The target is a protein of peptidase inhibitor family I36 from Actinomycetes, or possibly one domain of it. Its site consists of several strands and neighboring loops, including a glycine-rich one, and presents both arginines and aromatic side chains.

Target sequence: MKYRMAAAMALAAGTVLAGIASGPASASTAEDNERCQDATYPSVAFSHKVCVTFRGSGGANDVIRMNVNSFGRTGIGHWELFGPHGTISNSLDGEWKDRRHDWAGYQDSSFGDLWCAVFWRDGGGGSGYYRATPPVCVKSYYP

The binder is an antibody Fv, starting from: VH: QITLKESGPTLVKPTQTLTLTCTVSGFSLTEYGVHWIRQPPGKALEWLGVIFSEDYKFYNAAFMSRLTITKDNSKNQVVLTMNNMDPVDTATYYCARVGRGSNALHYWGQGTLVTVSS VL: DIQMTQSPSSLSASVGDRVTITCKASQDIEKRLAWYQQKPGKAPKLLIYDASKRATGVPDRFSGSGYGTDFTFTISSLQPEDIATYFCQQYYHLPSTFGQGTKLEIK

In silico complex, binder last:
């Protein structure tokens, strides 16, 4: 299970219980519902926002879209979107300054699953990547 | 041949500002960043921060209120500045570079011992 | 921040012995772990990177293994010149962090 980074981001983003704000009380209607999590960092001026779109059906709010916004100068590298089933999407490499990465598709989700974005910072000179900030995550909720 | 060398004062009084220079050779600061690490006598290494080749910086939060890293690409120099020095900051200070294909620190300077005492 | 915990903090062994040092990360760091040797008064020297790859010029008796949170560094046959302190380092997440070190002595 890929929750280790998500716990750190939940602390960094405070105790916002976005996952508690569940979808419709009745399972008879499926609706798309976007939930977002902001992240700010004490040591840098940039900030991030991850949004996840859930589609409710039959006791599940499955994931159909994700995006991450990079506000300010995050750095040179790329974004990875991921969830409990592994990597969902990787952005292109490049400078991340006031820039967005989107994914659309379908992912099965269960209550309490974490849907995350993390920035991979280029180390320079072909050395590979670091994770420069903790992941930013949105928690699945009951429909 | 890739080399890094730290230079600067070896004795600093409490509250003074430390300035250390890392002079590099055998690579360009436009291609590789430089990391700063310190080691108090008999203790573990502490990673202080990095200045990347495109001037982005990352500082260890424990030091960021008094730490500045700058560089001059044309002079092959990276400069560490640490304000408000205290005796607990007595340490050997190193600059280092990652390897090609690895973010491990493949190249280290010899280090410079900085003593903070009245 | 990712905490790196080494075991043991010190170790005494004879020439020819197999020596094993472990490093535990507080979070999954995949294979982004290095081992360094440091002799008194000298800068650290990289021995192993990416958990298991030997750096250039490092003798075959030095090896590493692990993935995730648990890592092992091994000297297959201890030599007199291997007296040093050994450190692990994670470079998965910024800030990078080091283990507290293992001081290796020869009986």

Every structure and outcome here comes from computation, not measurement. Numbering runs sequentially along each chain shown. Each variant is built on, and compared with, the baseline, meaning the best design so far.

In the starting model, CDR-H2 lies against target R73–I76 and R121, CDR-H1 and CDR-H3 meet the target's G123–G128 loop, and CDR-L3 runs beside target Y130–P134.

## Variant 1

What is your best estimate: does heavy-chain E54D with light-chain D28W strengthen, weaken or preserve binding?

It strengthens binding, by this prediction, and both substitutions enter the baseline. Heavy-chain E54 rests against target I76 and forms a salt bridge with R121. The shorter aspartate keeps both contacts, adding a salt bridge to target R73 and backbone-mediated hydrogen bonds with R73 and I76, although it sits near the like-charged target E95.

Light-chain position 28 makes no consistent target contact before or after, while light-chain Y92 and H93 lose some contact with target R131. The aspartate probably drives the gain, but the pair is never separated.

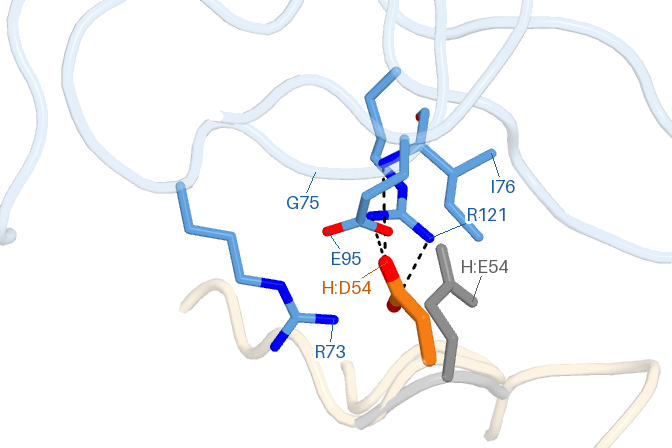
Heavy-chain E54D beside target R73, I76, E95 and R121, with the old side chain gray, the new one orange and target residues blue. In every panel, a dashed line is a polar contact in that particular model; the text follows the consensus of the predictions, so the two can differ.

## Variant 2

Would heavy-chain G101V with light-chain L94V strengthen the antibody's grip?

No, the predicted grip is far weaker, and the pair is dropped. In the baseline, heavy-chain G101 pairs backbones with target G126, while light-chain L94 does so with target R131 and lies against Y130 and A132. The variant cannot be placed reliably. Valine may restrict a backbone that needs glycine's freedom, fall short of leucine's reach, or both.

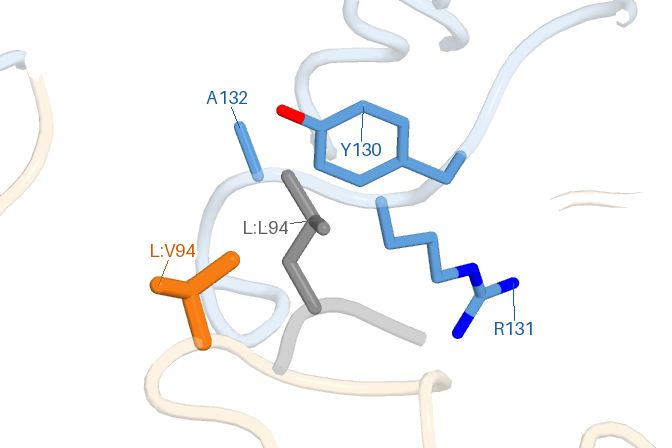
Light-chain L94V with target Y130, R131 and A132.

## Variant 3

Heavy-chain N103I: keep or toss, as far as binding goes?

Toss; predicted binding worsens sharply. This CDR-H3 asparagine nestles against target S127 and Y130 and hydrogen-bonds to S127 and the backbone of Y129. Isoleucine yields no trustworthy arrangement of the complex, plausibly because its branched, nonpolar side chain cannot replace the amide's hydrogen bonds.

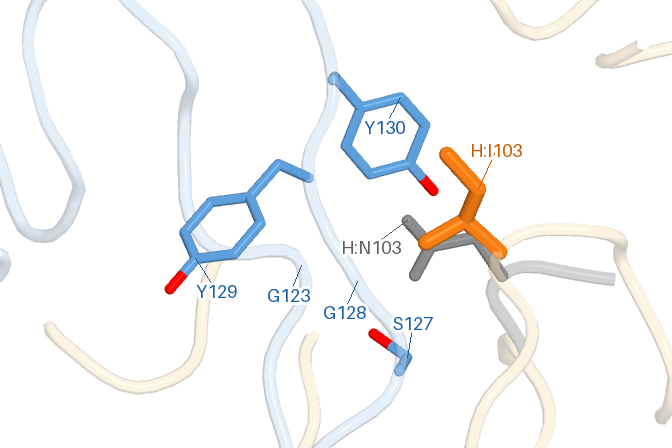
Heavy-chain N103I with target S127, G128, Y129 and Y130.

## Variant 4

Do you expect heavy-chain V98T to strengthen, weaken or preserve binding?

Binding is predicted to be roughly preserved, and the baseline retains valine. Valine sits against target S127, whereas the similarly shaped threonine only grazes S127 and Y130. This CDR-H3 position seems to accept a hydroxyl without profiting from it.

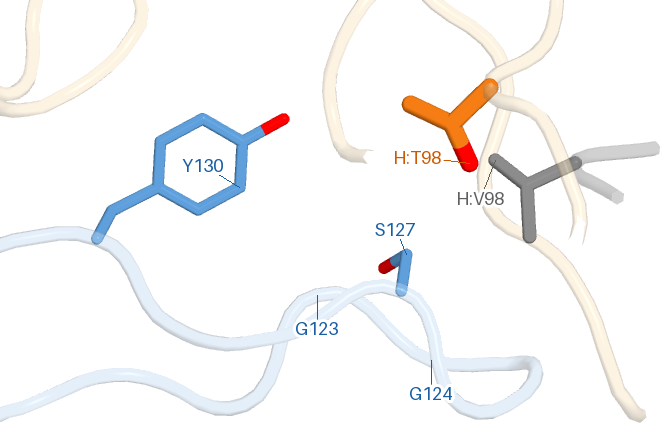
Heavy-chain V98T with target G123, G124, S127 and Y130.

## Variant 5

Would heavy-chain Y56I tighten the hold on the target?

Yes, modelled binding strengthens, and isoleucine joins the baseline. The tyrosine hydrogen-bonds to target R73 and E95 in the starting design, but after the first variant it merely leans on target T74. Isoleucine settles against target R73 and G75 instead. A compact hydrophobic side chain may fit this stretch better than a large ring whose hydroxyl has lost its partners.

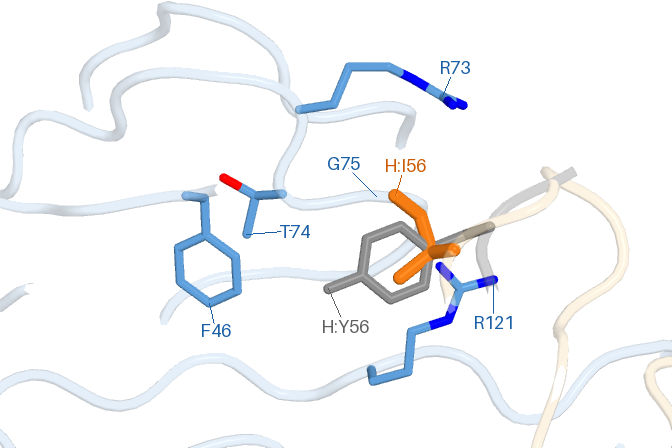
Heavy-chain Y56I with target R73, T74, G75 and R121.

## Variant 6

Heavy-chain F52M/G99A: keep or toss?

Toss; computed binding is much worse. Heavy-chain F52 lies against target R121, G123 and Y130, and methionine holds only the first two. Heavy-chain H35 also loses its hydrogen bond to target Y130, and heavy-chain D54 lets go of target I76. New contacts from heavy-chain F58 and N103 do not make up the difference.

Heavy-chain position 99 just brushes target S127 as either glycine or alanine. Losing the aromatic ring is thus the likelier cause, though alanine may contribute.

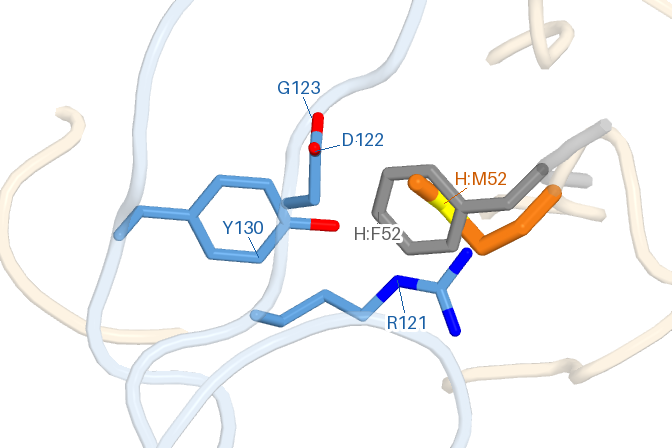
Heavy-chain F52M with target R121, D122, G123 and Y130.

## Variant 7

By your estimate, does heavy-chain G33P strengthen, weaken or preserve binding?

It weakens binding greatly, by this prediction, so glycine stays. This CDR-H1 glycine has no lasting target contact, and proline gains one with target G123. However, heavy-chain Y32 loses contact with target G124, and heavy-chain V98 and S102 lose, respectively, their packing and backbone hydrogen bond with target S127. The rigid ring probably disturbs how the target's loop seats, so an added contact costs others.

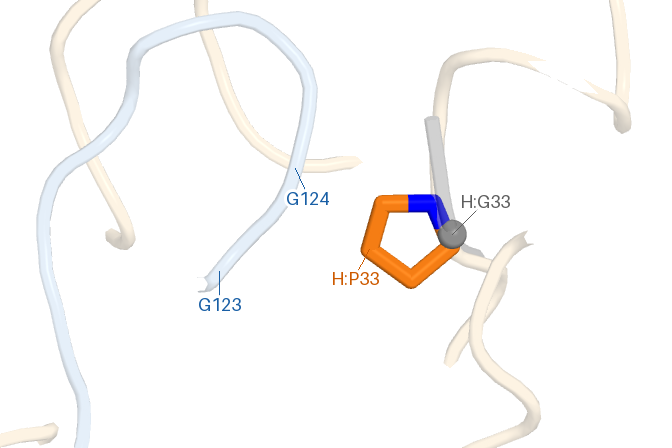
Heavy-chain G33P with target G123 and G124.

## Variant 8

Would light-chain Y92K strengthen the grip?

No, it is predicted to weaken it severely and is discarded. Tyrosine rests on target W120 and pairs backbones with target R131. Lysine keeps the backbone bond but gives up the aromatic contact and puts a positive charge beside that arginine. Heavy-chain N103 also loses hydrogen bonds to the backbones of target S127 and Y129. Repulsion and lost packing may both be responsible.

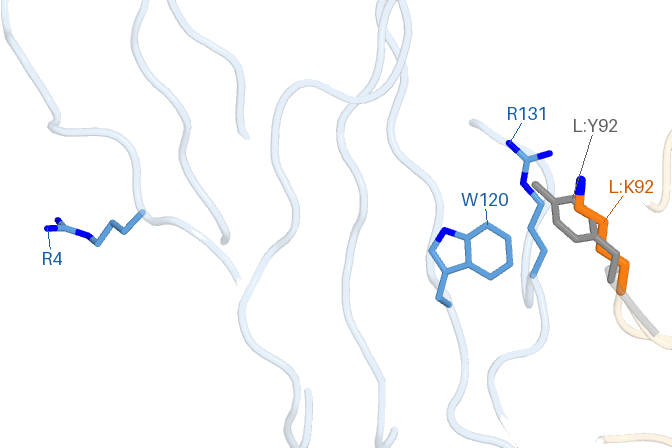
Light-chain Y92K with target R4, W120 and R131.

## Variant 9

Heavy-chain F52I: one to keep or one to toss?

Toss; expected binding falls steeply. With isoleucine replacing the ring that spans target R121, G123 and Y130, the antibody has no dependable placement. This single substitution supports the suspicion raised by F52M/G99A: hydrophobicity alone seems insufficient where phenylalanine offers a broad, flat face.

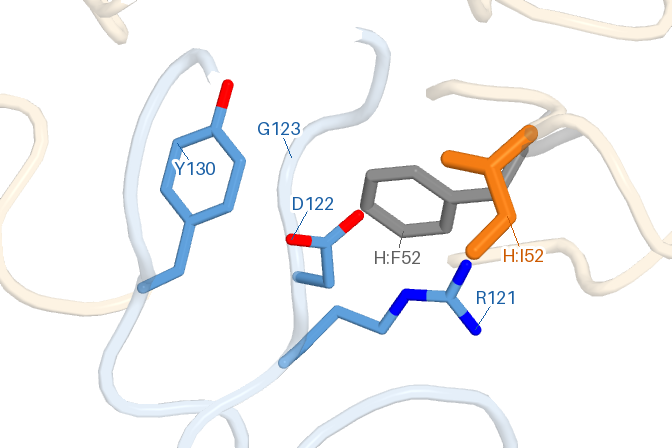
Heavy-chain F52I laid onto the baseline's pose, with target R121, G123 and Y130.

## Variant 10

Is light-chain L94G likely to strengthen, weaken or preserve binding?

It weakens predicted binding, and leucine remains. Glycine preserves the backbone hydrogen bond with target R131 but has no side chain to cover Y130 and A132. Heavy-chain H35 loses its bond to target Y130, and heavy-chain N103 loses part of its hydrogen-bond network, despite a new bond to target S127. Light-chain Y92 and H93 gain contact with target R131, apparently too little to compensate. Leucine may help hold target Y130 in place for the heavy chain.

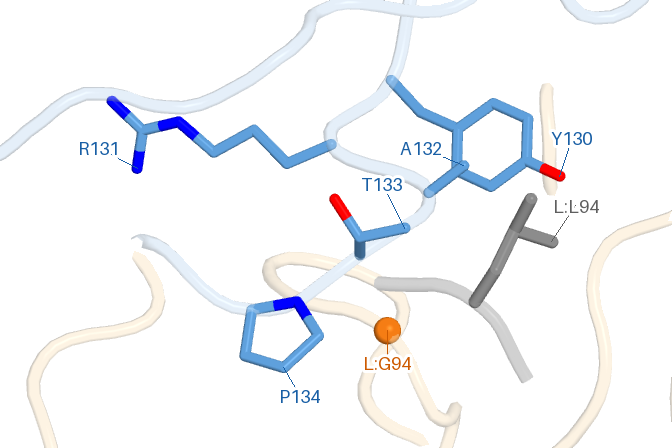
Light-chain L94G with target Y130, R131 and A132.

## Variant 11

Would heavy-chain D54Q give a firmer grip?

No, the computed grip is much weaker, so aspartate stays. In the baseline it forms a salt bridge with target R121, hydrogen-bonds with R73 and I76, and sits against I76. The glutamine model is too uncertain to supply contacts. Being neutral and longer, glutamine presumably sacrifices both the charge pairing and the close fit.

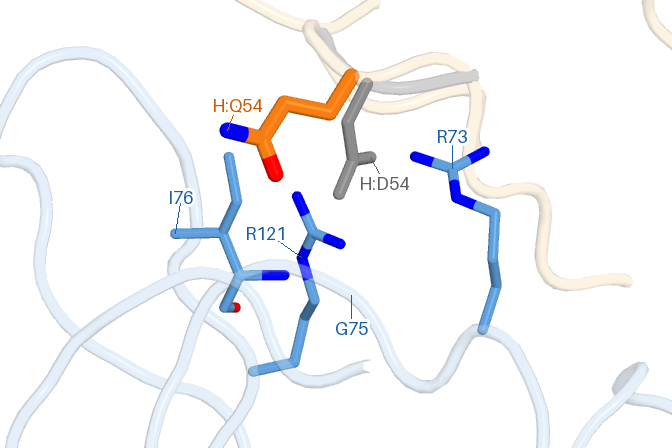
Heavy-chain D54Q laid onto the baseline's pose, with target R73, I76 and R121.

## Variant 12

Light-chain H93Q: keep or toss, for binding?

Keep; predicted binding improves, making this the baseline. Histidine by now only skims target R131, whereas glutamine lies along R131, T133 and P134. Next door, light-chain Y92 regains a hydrogen bond to target R131. The flexible, neutral side chain may follow this surface more easily than a ring does.

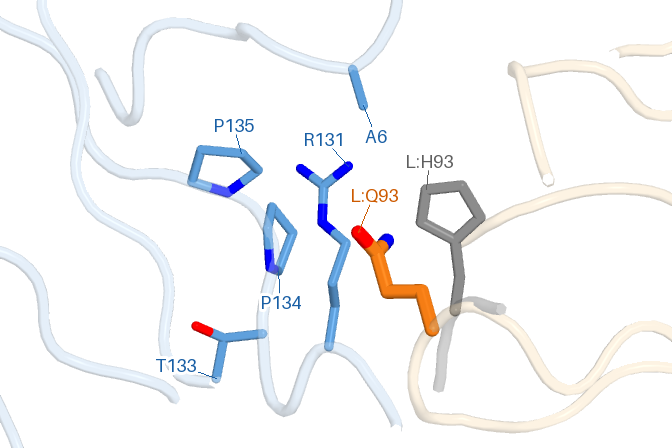
Light-chain H93Q with target R131, T133, P134 and P135.

## Variant 13

What would you estimate for heavy-chain N103F: stronger, weaker or unchanged binding?

Far weaker, by this prediction, and the baseline stands. Asparagine's network with target S127, Y129 and Y130 gives way to a complex that cannot be modelled with confidence. Since isoleucine also fares badly, the loss of a small polar amide is a better explanation than the ring's bulk alone.

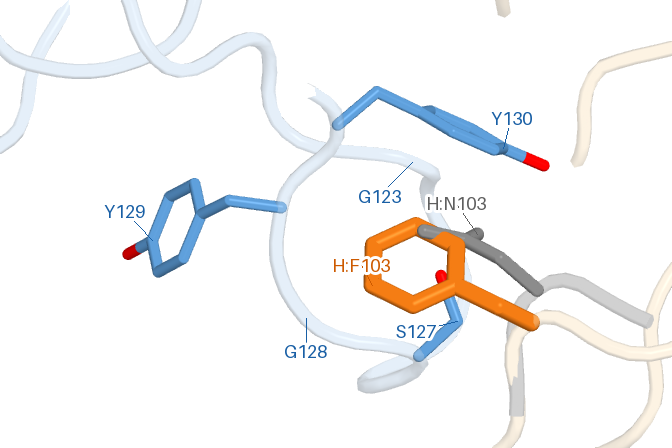
Heavy-chain N103F with target S127, G128, Y129 and Y130.

## Variant 14

Would heavy-chain D54Y strengthen the antibody's hold?

No, modelled binding drops drastically, and the substitution is set aside. Tyrosine cannot reproduce aspartate's salt bridge to target R121 and may crowd R73 and I76, though no reliable structure is available to confirm this. Like glutamine, it is larger and uncharged, which suggests that this position needs a short acid.

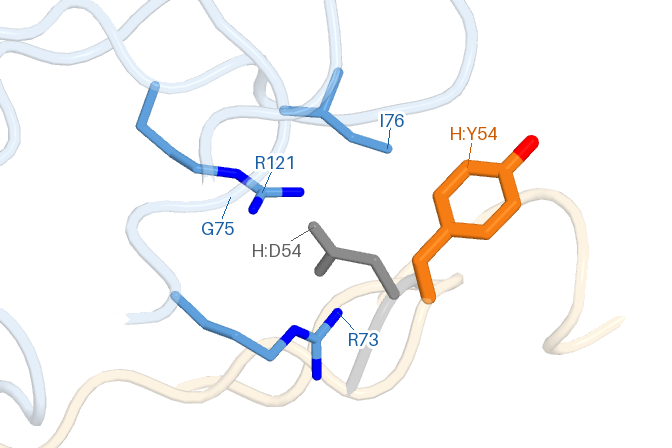
Heavy-chain D54Y laid onto the baseline's pose, with target R73, I76 and R121.

## Variant 15

Heavy-chain F58L: keep or toss?

Either. Predicted binding is about the same, and the baseline keeps phenylalanine. The ring touches target V44, while leucine reaches S43, V44 and A132. Meanwhile, heavy-chain M64 loses target S43 and light-chain L94 loses target A132, so contact appears to be redistributed with little net gain.

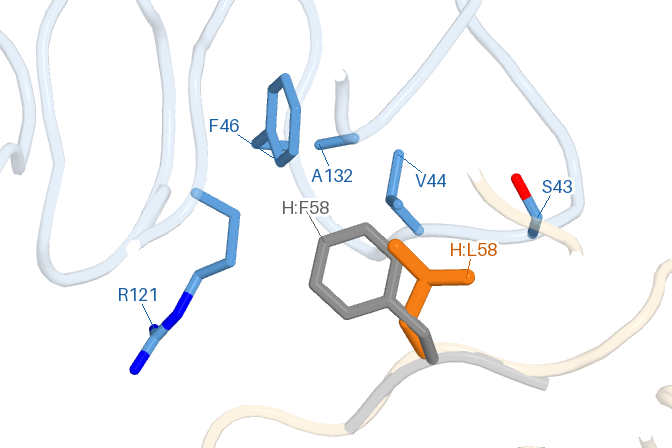
Heavy-chain F58L with target S43, V44, F46 and A132.

## Variant 16

Would you estimate that heavy-chain I56D strengthens, weakens or preserves binding?

It weakens binding in the model, so isoleucine stays. Aspartate trades packing against target R73 and G75 for salt bridges with R73 and R121. Heavy-chain D54 gains a salt bridge to target R73 but loses its hydrogen bonds with R73 and I76, and heavy-chain Y32 slips off target G124. A second acid may disturb the first, and the new charge pairs may not repay the lost packing and the cost of shedding water.

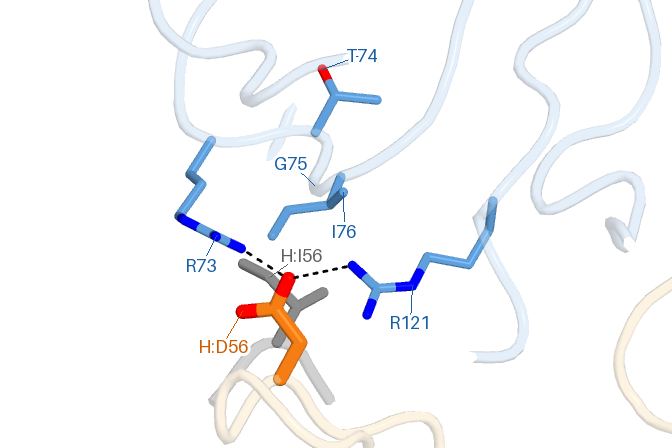
Heavy-chain I56D with target R73, G75, I76 and R121.

## The resulting design

The best design overall is variant 12, carrying heavy-chain E54D/Y56I and light-chain D28W/H93Q. It is predicted to bind far better than the start, and its interface is modelled with confidence.

Its sequence: VH: QITLKESGPTLVKPTQTLTLTCTVSGFSLTEYGVHWIRQPPGKALEWLGVIFSDDIKFYNAAFMSRLTITKDNSKNQVVLTMNNMDPVDTATYYCARVGRGSNALHYWGQGTLVTVSS VL: DIQMTQSPSSLSASVGDRVTITCKASQWIEKRLAWYQQKPGKAPKLLIYDASKRATGVPDRFSGSGYGTDFTFTISSLQPEDIATYFCQQYYQLPSTFGQGTKLEIK

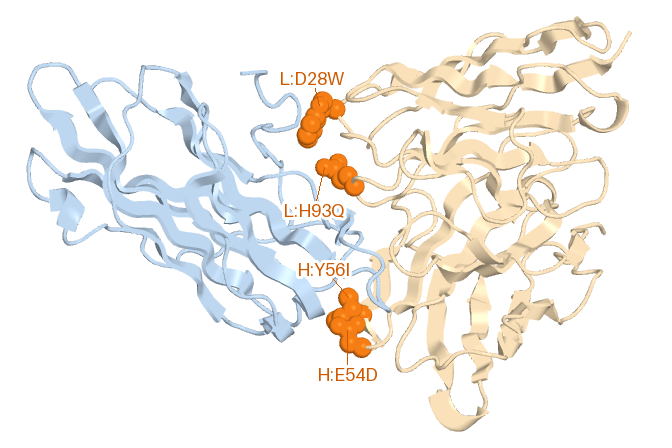
The whole final complex, with the target pale blue, the binder pale orange and side chains that differ from the start as orange spheres.

## What the target wants

In CDR-H2, the predictions favor an aromatic ring at heavy-chain 52 against target R121 and Y130, a short acid at heavy-chain 54 paired with target R121, and a compact hydrophobic residue at heavy-chain 56 against target R73 and G75. Around the target's glycine-rich loop, they favor hydrogen-bonding asparagine at heavy-chain 103 and glycine at heavy-chain 33. Glycine may also matter at heavy-chain 101, which is changed only in a pair.

In CDR-L3, they favor tyrosine at light-chain 92 against target W120, glutamine at light-chain 93 along target R131, T133 and P134, and leucine at light-chain 94 over target Y130 and A132. Heavy-chain 98 and 58 tolerate the conservative changes tried, and light-chain W28 has no demonstrated role of its own.

The predictions argue against putting positive charge beside target R131, proline at heavy-chain 33, hydrophobic replacements at heavy-chain 103, larger neutral residues at heavy-chain 54 or a second acid at heavy-chain 56. They also discourage trimming the side chains that cover target Y130, where the two antibody chains meet.